Designing a minibinder against glyoxalase from Sediminitomix flava

A tyrosine on one helix of the target, a glyoxalase from Sediminitomix flava, lies at the heart of this binding site. Beside it runs a loop bearing two histidines, and lysines line the edges. Every structure here is a computed model, and every change in binding is a prediction rather than a measurement.

Target sequence: MLDQRESIRPEIPRAVVRSNMTEAEQFQNKTLRPIAKMQHSLLIAVFQDYLEKKKHVVYHLSEKIFNEYLENTFAKDIAFRSHLKGLIIGHFTMEEYSFYISNNSEINKRITNLLKERLRSSREEFVK

Starting binder, 63 residues: SPMTPEEERAEEQFLESYRQAQRQRDENRRRRAAEGGGSDAEADAEFDAILRSLLERLARARQ

Folding the sequences together gives this model.
């Protein structure tokens, strides 16, 4: 039976899955990228709320400093990182979750990088 | 748009202070862990306050 979680995900034309990719690369393109795109607006809202609660004014930051801020925040604020990862992992099918727990370290790294990449490319959303 | 030399200097000063604050937070976390102290909350709160101040200072320099 198909899990309806998969049916609501957007297609990502550039996220091709090829047999010469590692299993982790295939998982990233088939599962992680569609979910991250689907969750985009929520991810932005969560980060906006985080900045508001910390009273961190970031809208004047150059790209270089904003990237440094993101790297430090993801590396050191475990509660924030776990919250955002949960927004992705919560959309896994049971089969995808089984793969995830068998490949925790690699998939966690890929999830974290996708989240950072998405927030970084959305820097303009954090005006004010 | 390109930054002025003054803005570049302010950014460099921010980065130096920011990285110093990160090092201090990491050192404080290690010290508390070695002492068996509870959470990292105090070190993190101190870091967050310093970072807030640095960000506010940089924002004013860009205005």
């Amino acid at each position: 039976m198909l899990d309806q979680r998969e049916s609501i995900r957007p297609e990502i034309p550039r996220a091709v899955v090829r047999s010469n990719m590692t299993e982790a690369e295939q998982f990233q393109n088939k599962t992680l990228r569609p979910i991250a795109k689907m969750q985009h607006s929520l991810l932005i809202a969560v980060f906006q709320d985080y900045l508001e609660k910390k009273k961190h004014v970031v809208y004047h930051l150059s790209e270089k400093i904003f990237n440094e801020y993101l790297e430090n925040t993801f590396a050191k604020d475990i509660a924030f990182r776990s919250h955002l990862k949960g927004l992705i992992i919560g959309h896994f099918t049971m089969e995808e979750y089984s793969f995830y727990i068998s490949n925790n370290s690699e998939i966690n790294k890929r999830i974290t990088n996708l989240l950072k990449e998405r927030l970084r490319s959305s820097r303009e959303e954090f005006v004010k | 748009s390109p930054m002025t030399p003054e803005e570049e200097r302010a950014e460099e000063q921010f980065l130096e202070s920011y990285r110093q604050a990160q090092r201090q937070r990491d050192e404080n976390r290690r010290r508390r862990a070695a002492e068996g102290g509870g959470s990292d909350a105090e070190a993190d709160a101190e870091f967050d306050a310093i970072l807030r101040s640095l960000l506010e200072r940089l924002a004013r320099a860009r205005q």

The binder presents two helices. Its first follows the target's helix, with binder Tyr18 against target Glu68, Tyr69 and Asn72. Its second covers the target's loop from Lys54 to Leu61 and also reaches the central tyrosine, Tyr69. All edits are to the binder, and each design is built on and compared with the working design, the best so far.

1. A59E leaves predicted binding essentially unchanged. Ala59, on the binder's second helix, rests against target His60, and the glutamate does the same, while binder Leu15 loses touch with target Glu68. This spot appears to have room for a longer, charged side chain, but the acid brings no evident benefit. The starting binder remains the working design.

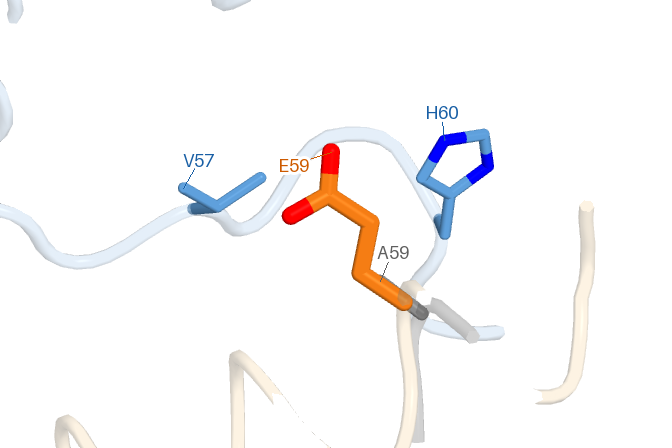
A59E near target Val57 and His60, with the old side chain in gray, the new one in orange and target residues in blue. These views use one predicted model apiece and draw its polar contacts as dashes; the text follows the consensus of the predictions, so the two can differ.

2. E11L is predicted to weaken binding sharply. Glu11, early in the first helix, hydrogen-bonds to target Ser62 and lies against target Ile65. With leucine there, the binder can no longer be placed reliably on the target. Leucine could suit the neighboring isoleucine, but its side chain cannot accept a hydrogen bond, so losing the link to the serine is a likely cause. Glu11 stays.

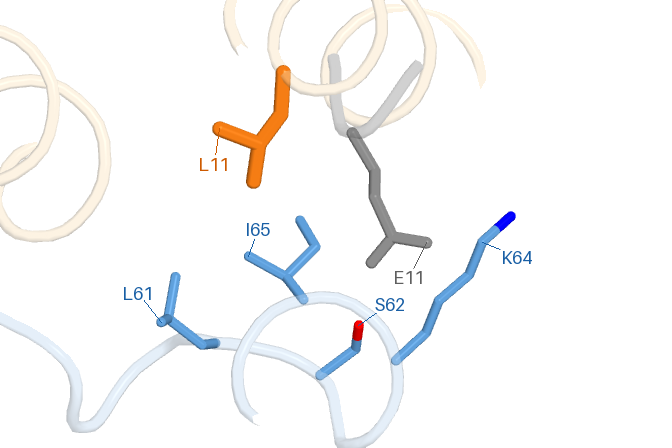
E11L, overlaid on the earlier design's pose, with target Leu61, Ser62, Lys64 and Ile65.

3. For E11Y/L55W, the predicted effect is strongly negative. The pair removes the glutamate that bonds to target Ser62 and puts a bulky ring system where binder Leu55 sat against target His56 and Leu61. No dependable model of the complex emerges. Tryptophan may crowd the loop, but replacing Glu11 alone was already very costly, so this design says little about position 55. Neither edit is kept.

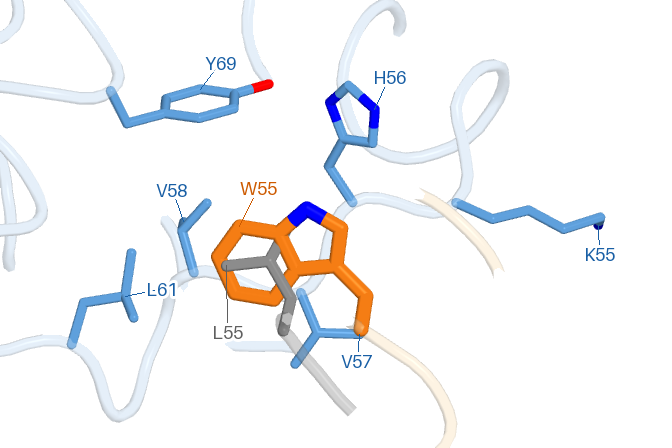
L55W with target Lys55, His56, Val57, Val58, Leu61 and Tyr69.

4. L51Q is predicted to weaken binding. Leu51, on the second helix, sits against target His56 and Tyr69. Glutamine keeps both neighbors and adds a hydrogen bond to target Thr73. Other contacts appear too, including a salt bridge from binder Glu12 to target Lys64, yet the design is set aside. A plausible reading is that a polar amide fits poorly against these two rings and pays a price for shedding water. Extra contacts need not add up to a better interface.

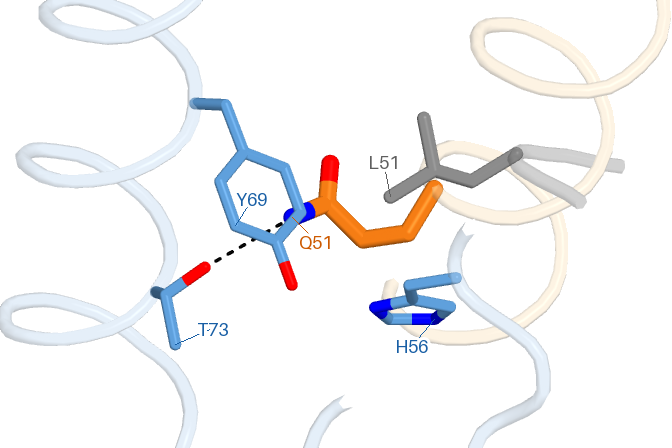
L51Q with target His56, Tyr69 and Thr73.

5. The predicted effect of F14Y/S53D is negative. Binder residue 14 leans on target Ile65 as either phenylalanine or tyrosine, and residue 53 has no lasting contact with the target in either form. Binder Tyr18 loses contact with target Glu68, while binder Arg25 gains a hydrogen bond to the backbone of target Lys76. The added hydroxyl may be unwelcome near a nonpolar patch, or aspartate, a poor helix former, may unsettle the second helix. The two cannot be separated, and both are dropped.

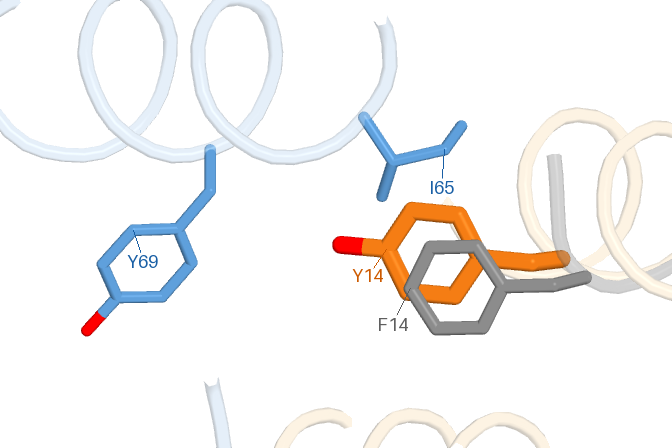
F14Y beside target Ile65 and Tyr69.

6. R19L makes no appreciable difference to predicted binding. Arg19, on the first helix, forms a salt bridge with target Glu68, whereas leucine makes no sustained contact, and binder Leu15 also slips away from that glutamate. The bridge therefore seems dispensable, as ion pairs often are when water can serve both charges nearly as well. With nothing gained, the working design keeps Arg19.

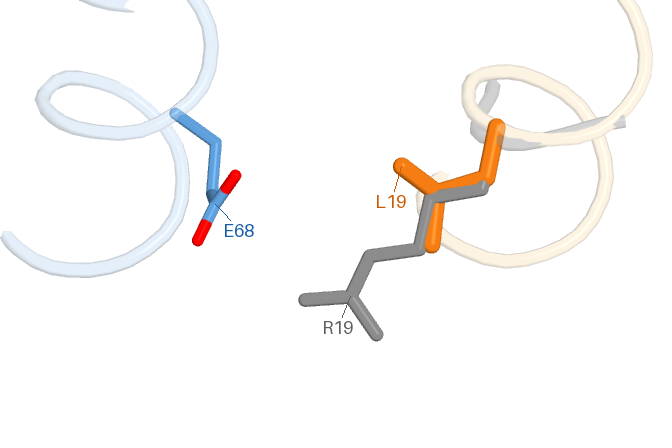
R19L opposite target Glu68.

7. With R19I/R25M, the prediction again holds about level. Isoleucine gives up the bridge to target Glu68. Methionine, farther along the first helix, keeps Arg25's contact with target Lys76 but loses its hydrogen bond to target Asn72. Meanwhile, binder Arg52 picks up a hydrogen bond to the backbone of target Lys54. Neither replaced arginine looks essential, although that new bond could mask a small loss. The pair is not carried forward.

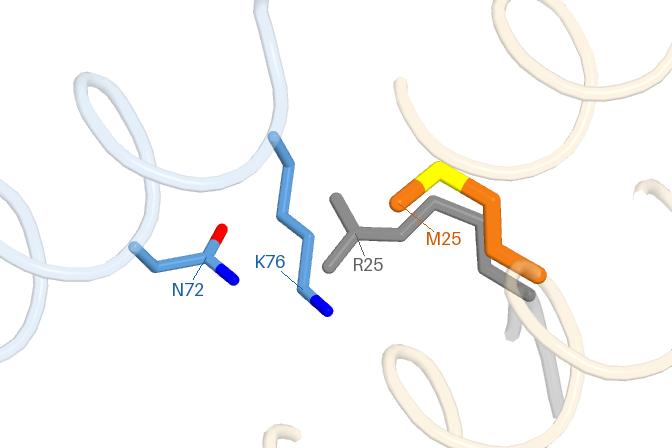
R25M with target Asn72 and Lys76.

8. F47D has a large negative predicted effect. Phe47, on the second helix, only grazes target Asn72, yet with aspartate in its place the model finds no convincing arrangement of the two proteins. So faint a contact does not explain the loss. The ring may help hold the binder's helices together, a job that a small charged group would do badly. Phe47 is retained.

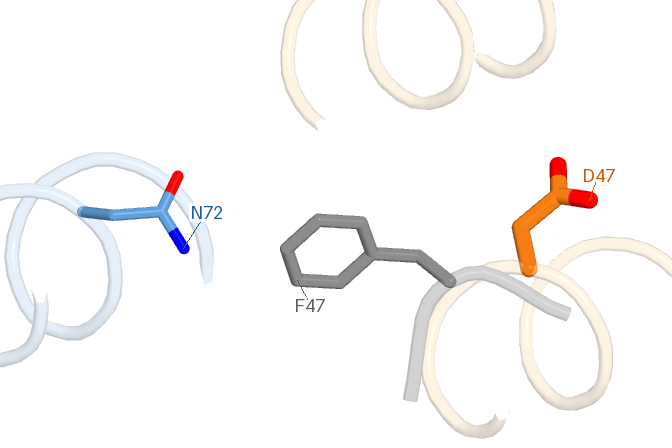
F47D, overlaid on the earlier design's pose, near target Asn72.

9. F47M/R62G is predicted to weaken binding. Methionine loses the phenylalanine's light touch on target Asn72. Glycine, near the end of the second helix, loses both Arg62's contact with target His60 and its hydrogen bond to that residue's backbone. On the first helix, binder Gln22 takes over from Arg25 against target Lys76. Lost contacts, the flexibility of glycine or poorer internal packing could each contribute, and neither edit is adopted.

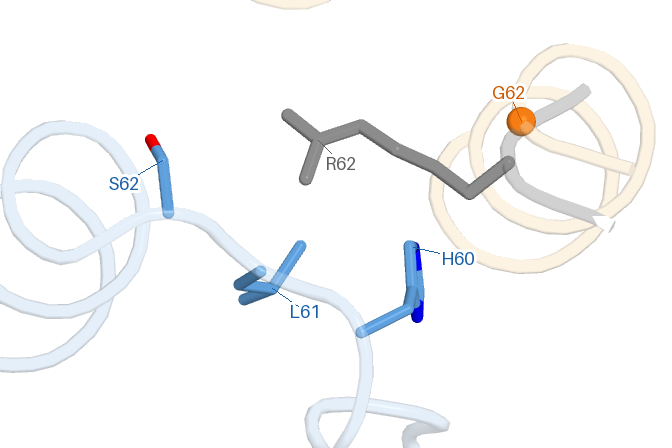
R62G with target His60, Leu61 and Ser62.

10. R29A is neutral in its predicted effect. Arg29, toward the far end of the first helix, merely brushes target Lys76, and alanine makes no regular contact. Here a marginal contact does seem to mean a marginal role, in contrast to Phe47. The working design is still the starting binder.

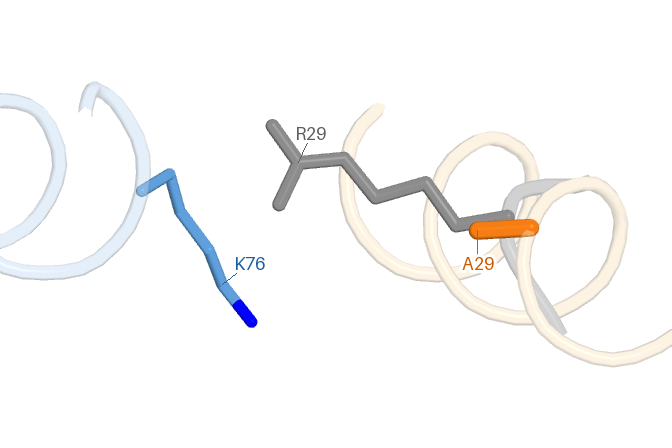
R29A near target Lys76.

11. L55M is predicted to strengthen binding. Leucine touches target His56 and Leu61, whereas methionine touches target His56, Val57 and Tyr69. Its unbranched, flexible chain probably reaches better into the space between the target's loop and helix. The gain comes even though binder Arg19 now sits near the like charge of target Lys64 and binder Leu15 leaves target Glu68. Met55 enters the working design.

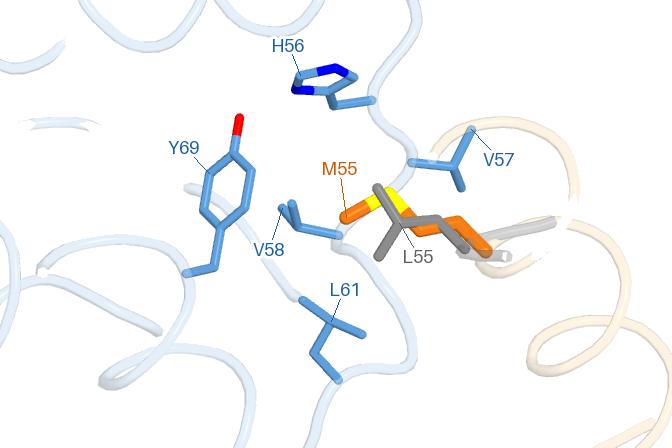
L55M among target His56, Val57, Val58, Leu61 and Tyr69.

12. L51M, by contrast, is predicted to weaken binding severely. Methionine meets target His56 and Tyr69 just as leucine does, so the contacts offer no explanation. Like the glutamine tried here earlier, it is longer and more flexible than leucine, which suggests that shape matters as well as polarity. A substitution that helps one helical turn away can hurt here, and the working design keeps Leu51.

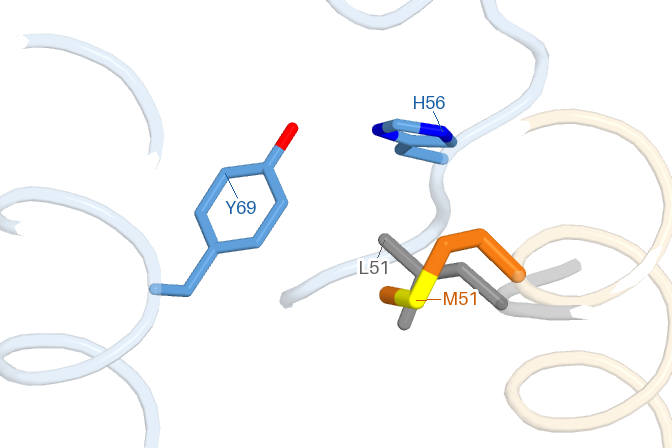
L51M against target His56 and Tyr69.

13. For D48R, the predicted effect is heavily negative. Asp48, on the second helix, lies against target Lys54 and forms a salt bridge with it. With arginine, no trustworthy placement of the binder remains. Reversing the charge probably turns attraction into repulsion beside target Lys54 and Lys55, and the extra bulk may add to the trouble. Asp48 stays.

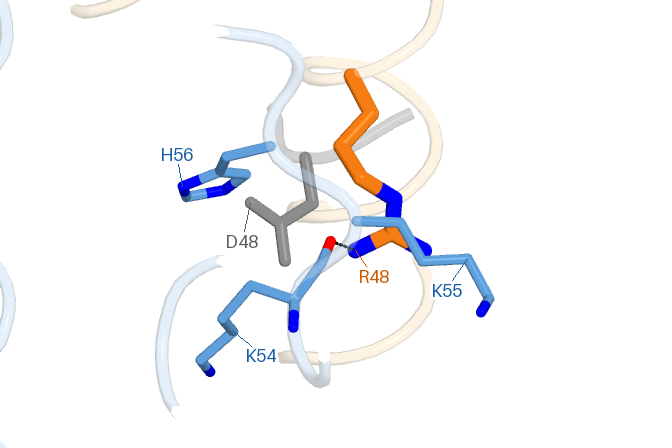
D48R with target Lys54, Lys55 and His56.

14. A59E, now alongside Met55, produces no clear change in predicted binding. This time the glutamate hydrogen-bonds to target His60 as well as resting on it, and binder Arg19 is no longer close to target Lys64. Both changes look favorable, but a hydrogen bond at the rim may simply replace one to water. The edit is not kept.

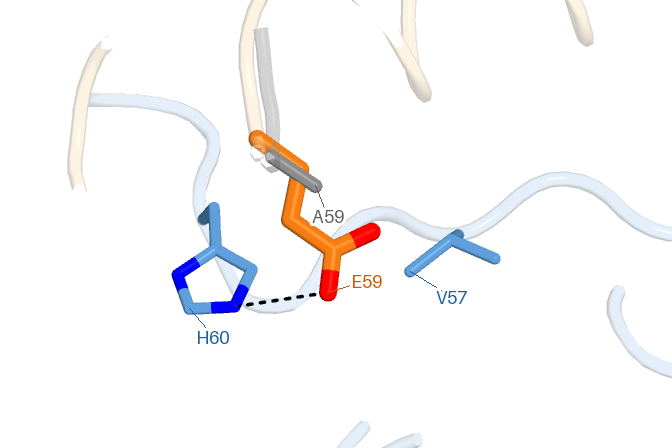
A59E in the Met55 background, with target Val57 and His60.

15. The predicted effect of A59R is positive. Arginine lies against target His60, as alanine did, and the like-charge approach of binder Arg19 to target Lys64 disappears. That relief also came with glutamate, so it is unlikely to be the whole reason. Arginine's long chain and flat tip may cover the histidine ring better, though the contacts do not establish this. Arg59 joins Met55 in the working design.

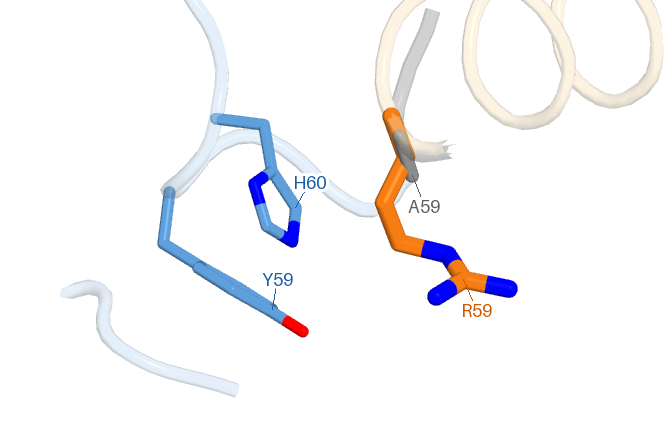
A59R beside target Tyr59 and His60.

16. L51V/L58Y is predicted to strengthen binding. Valine keeps leucine's contacts with target His56 and Tyr69 using a shorter side chain. Farther along the second helix, Leu58 scarcely reached target Leu61 and Ile65, whereas tyrosine settles against both. The first helix also gains contacts, from binder Glu11 to target Lys64 and from binder Leu15 and Arg19 to target Glu68. The ring may fill a gap while valine lets the binder sit closer, but neither edit is tested alone. Both pass into the working design.

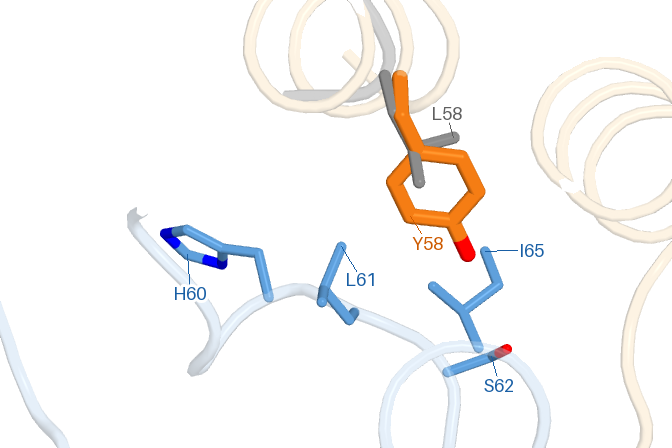
L58Y with target His60, Leu61, Ser62 and Ile65.

17. R29Q/V51N is predicted to weaken binding greatly. In the working design, Arg29 now hydrogen-bonds to the backbone of target Lys76, a link that glutamine loses. Asparagine still touches target His56 and Tyr69. Binder Phe14 leaves target Ile65, Glu11 leaves target Lys64, and Tyr18 loses its hydrogen bond to target Asn72, despite new contacts from binder Gln22 and Phe47. A polar group at 51 is the likelier culprit, given the glutamine result there. However, Arg29 had no such hydrogen bond when alanine replaced it harmlessly, so its loss may count too. Both edits are discarded.

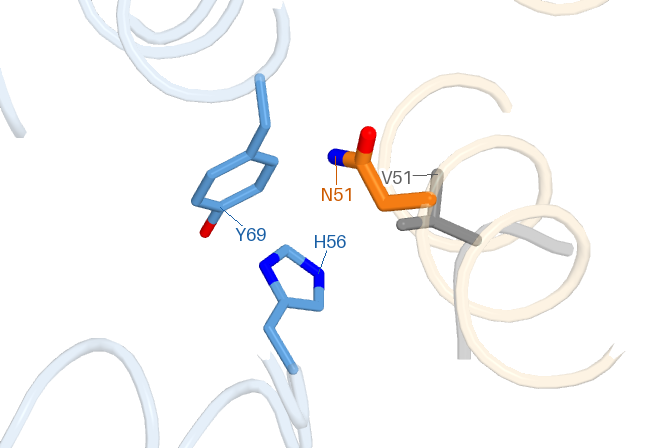
V51N against target His56 and Tyr69.

The best design overall is design 16, which carries L51V/L55M/L58Y/A59R, all on the second helix. It is predicted to bind far more strongly than the starting binder, and its interface is modelled with confidence.

Final binder: SPMTPEEERAEEQFLESYRQAQRQRDENRRRRAAEGGGSDAEADAEFDAIVRSLMERYRRARQ

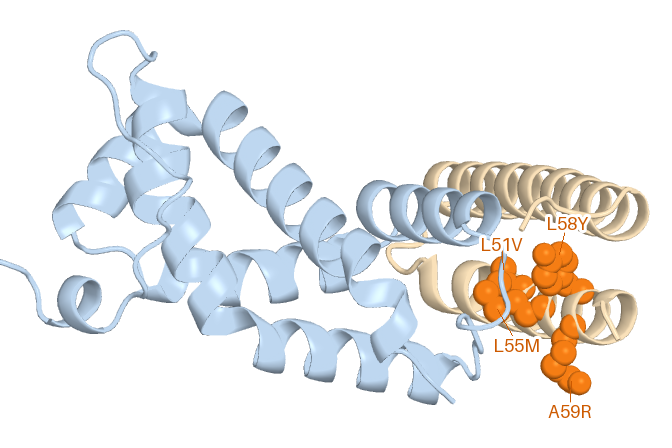
The final complex, with the target in pale blue, the binder in pale orange and the side chains that differ from the start as orange spheres.

The predictions favor a well-fitted, largely nonpolar center. Binder position 51 does best with a compact, branched hydrocarbon against target His56 and Tyr69, and position 55 with methionine, which in the final model spans target His56, Leu61 and Tyr69. Tyrosine at 58, favored together with Val51, covers target Leu61 and Ile65, and arginine at 59 suits target His60. Binder Phe14, Leu15 and Tyr18 line the target's helix, though their individual contributions are untested.

Around that center, the predictions favor keeping two acids: binder Glu11 for target Ser62, and binder Asp48 for target Lys54. Binder Phe47 also seems worth preserving, while the arginines at 19 and 25 appear replaceable. The choices to avoid are an amide or methionine at 51, a positive charge at 48, an acid at 47 and the loss of the carboxylate at 11.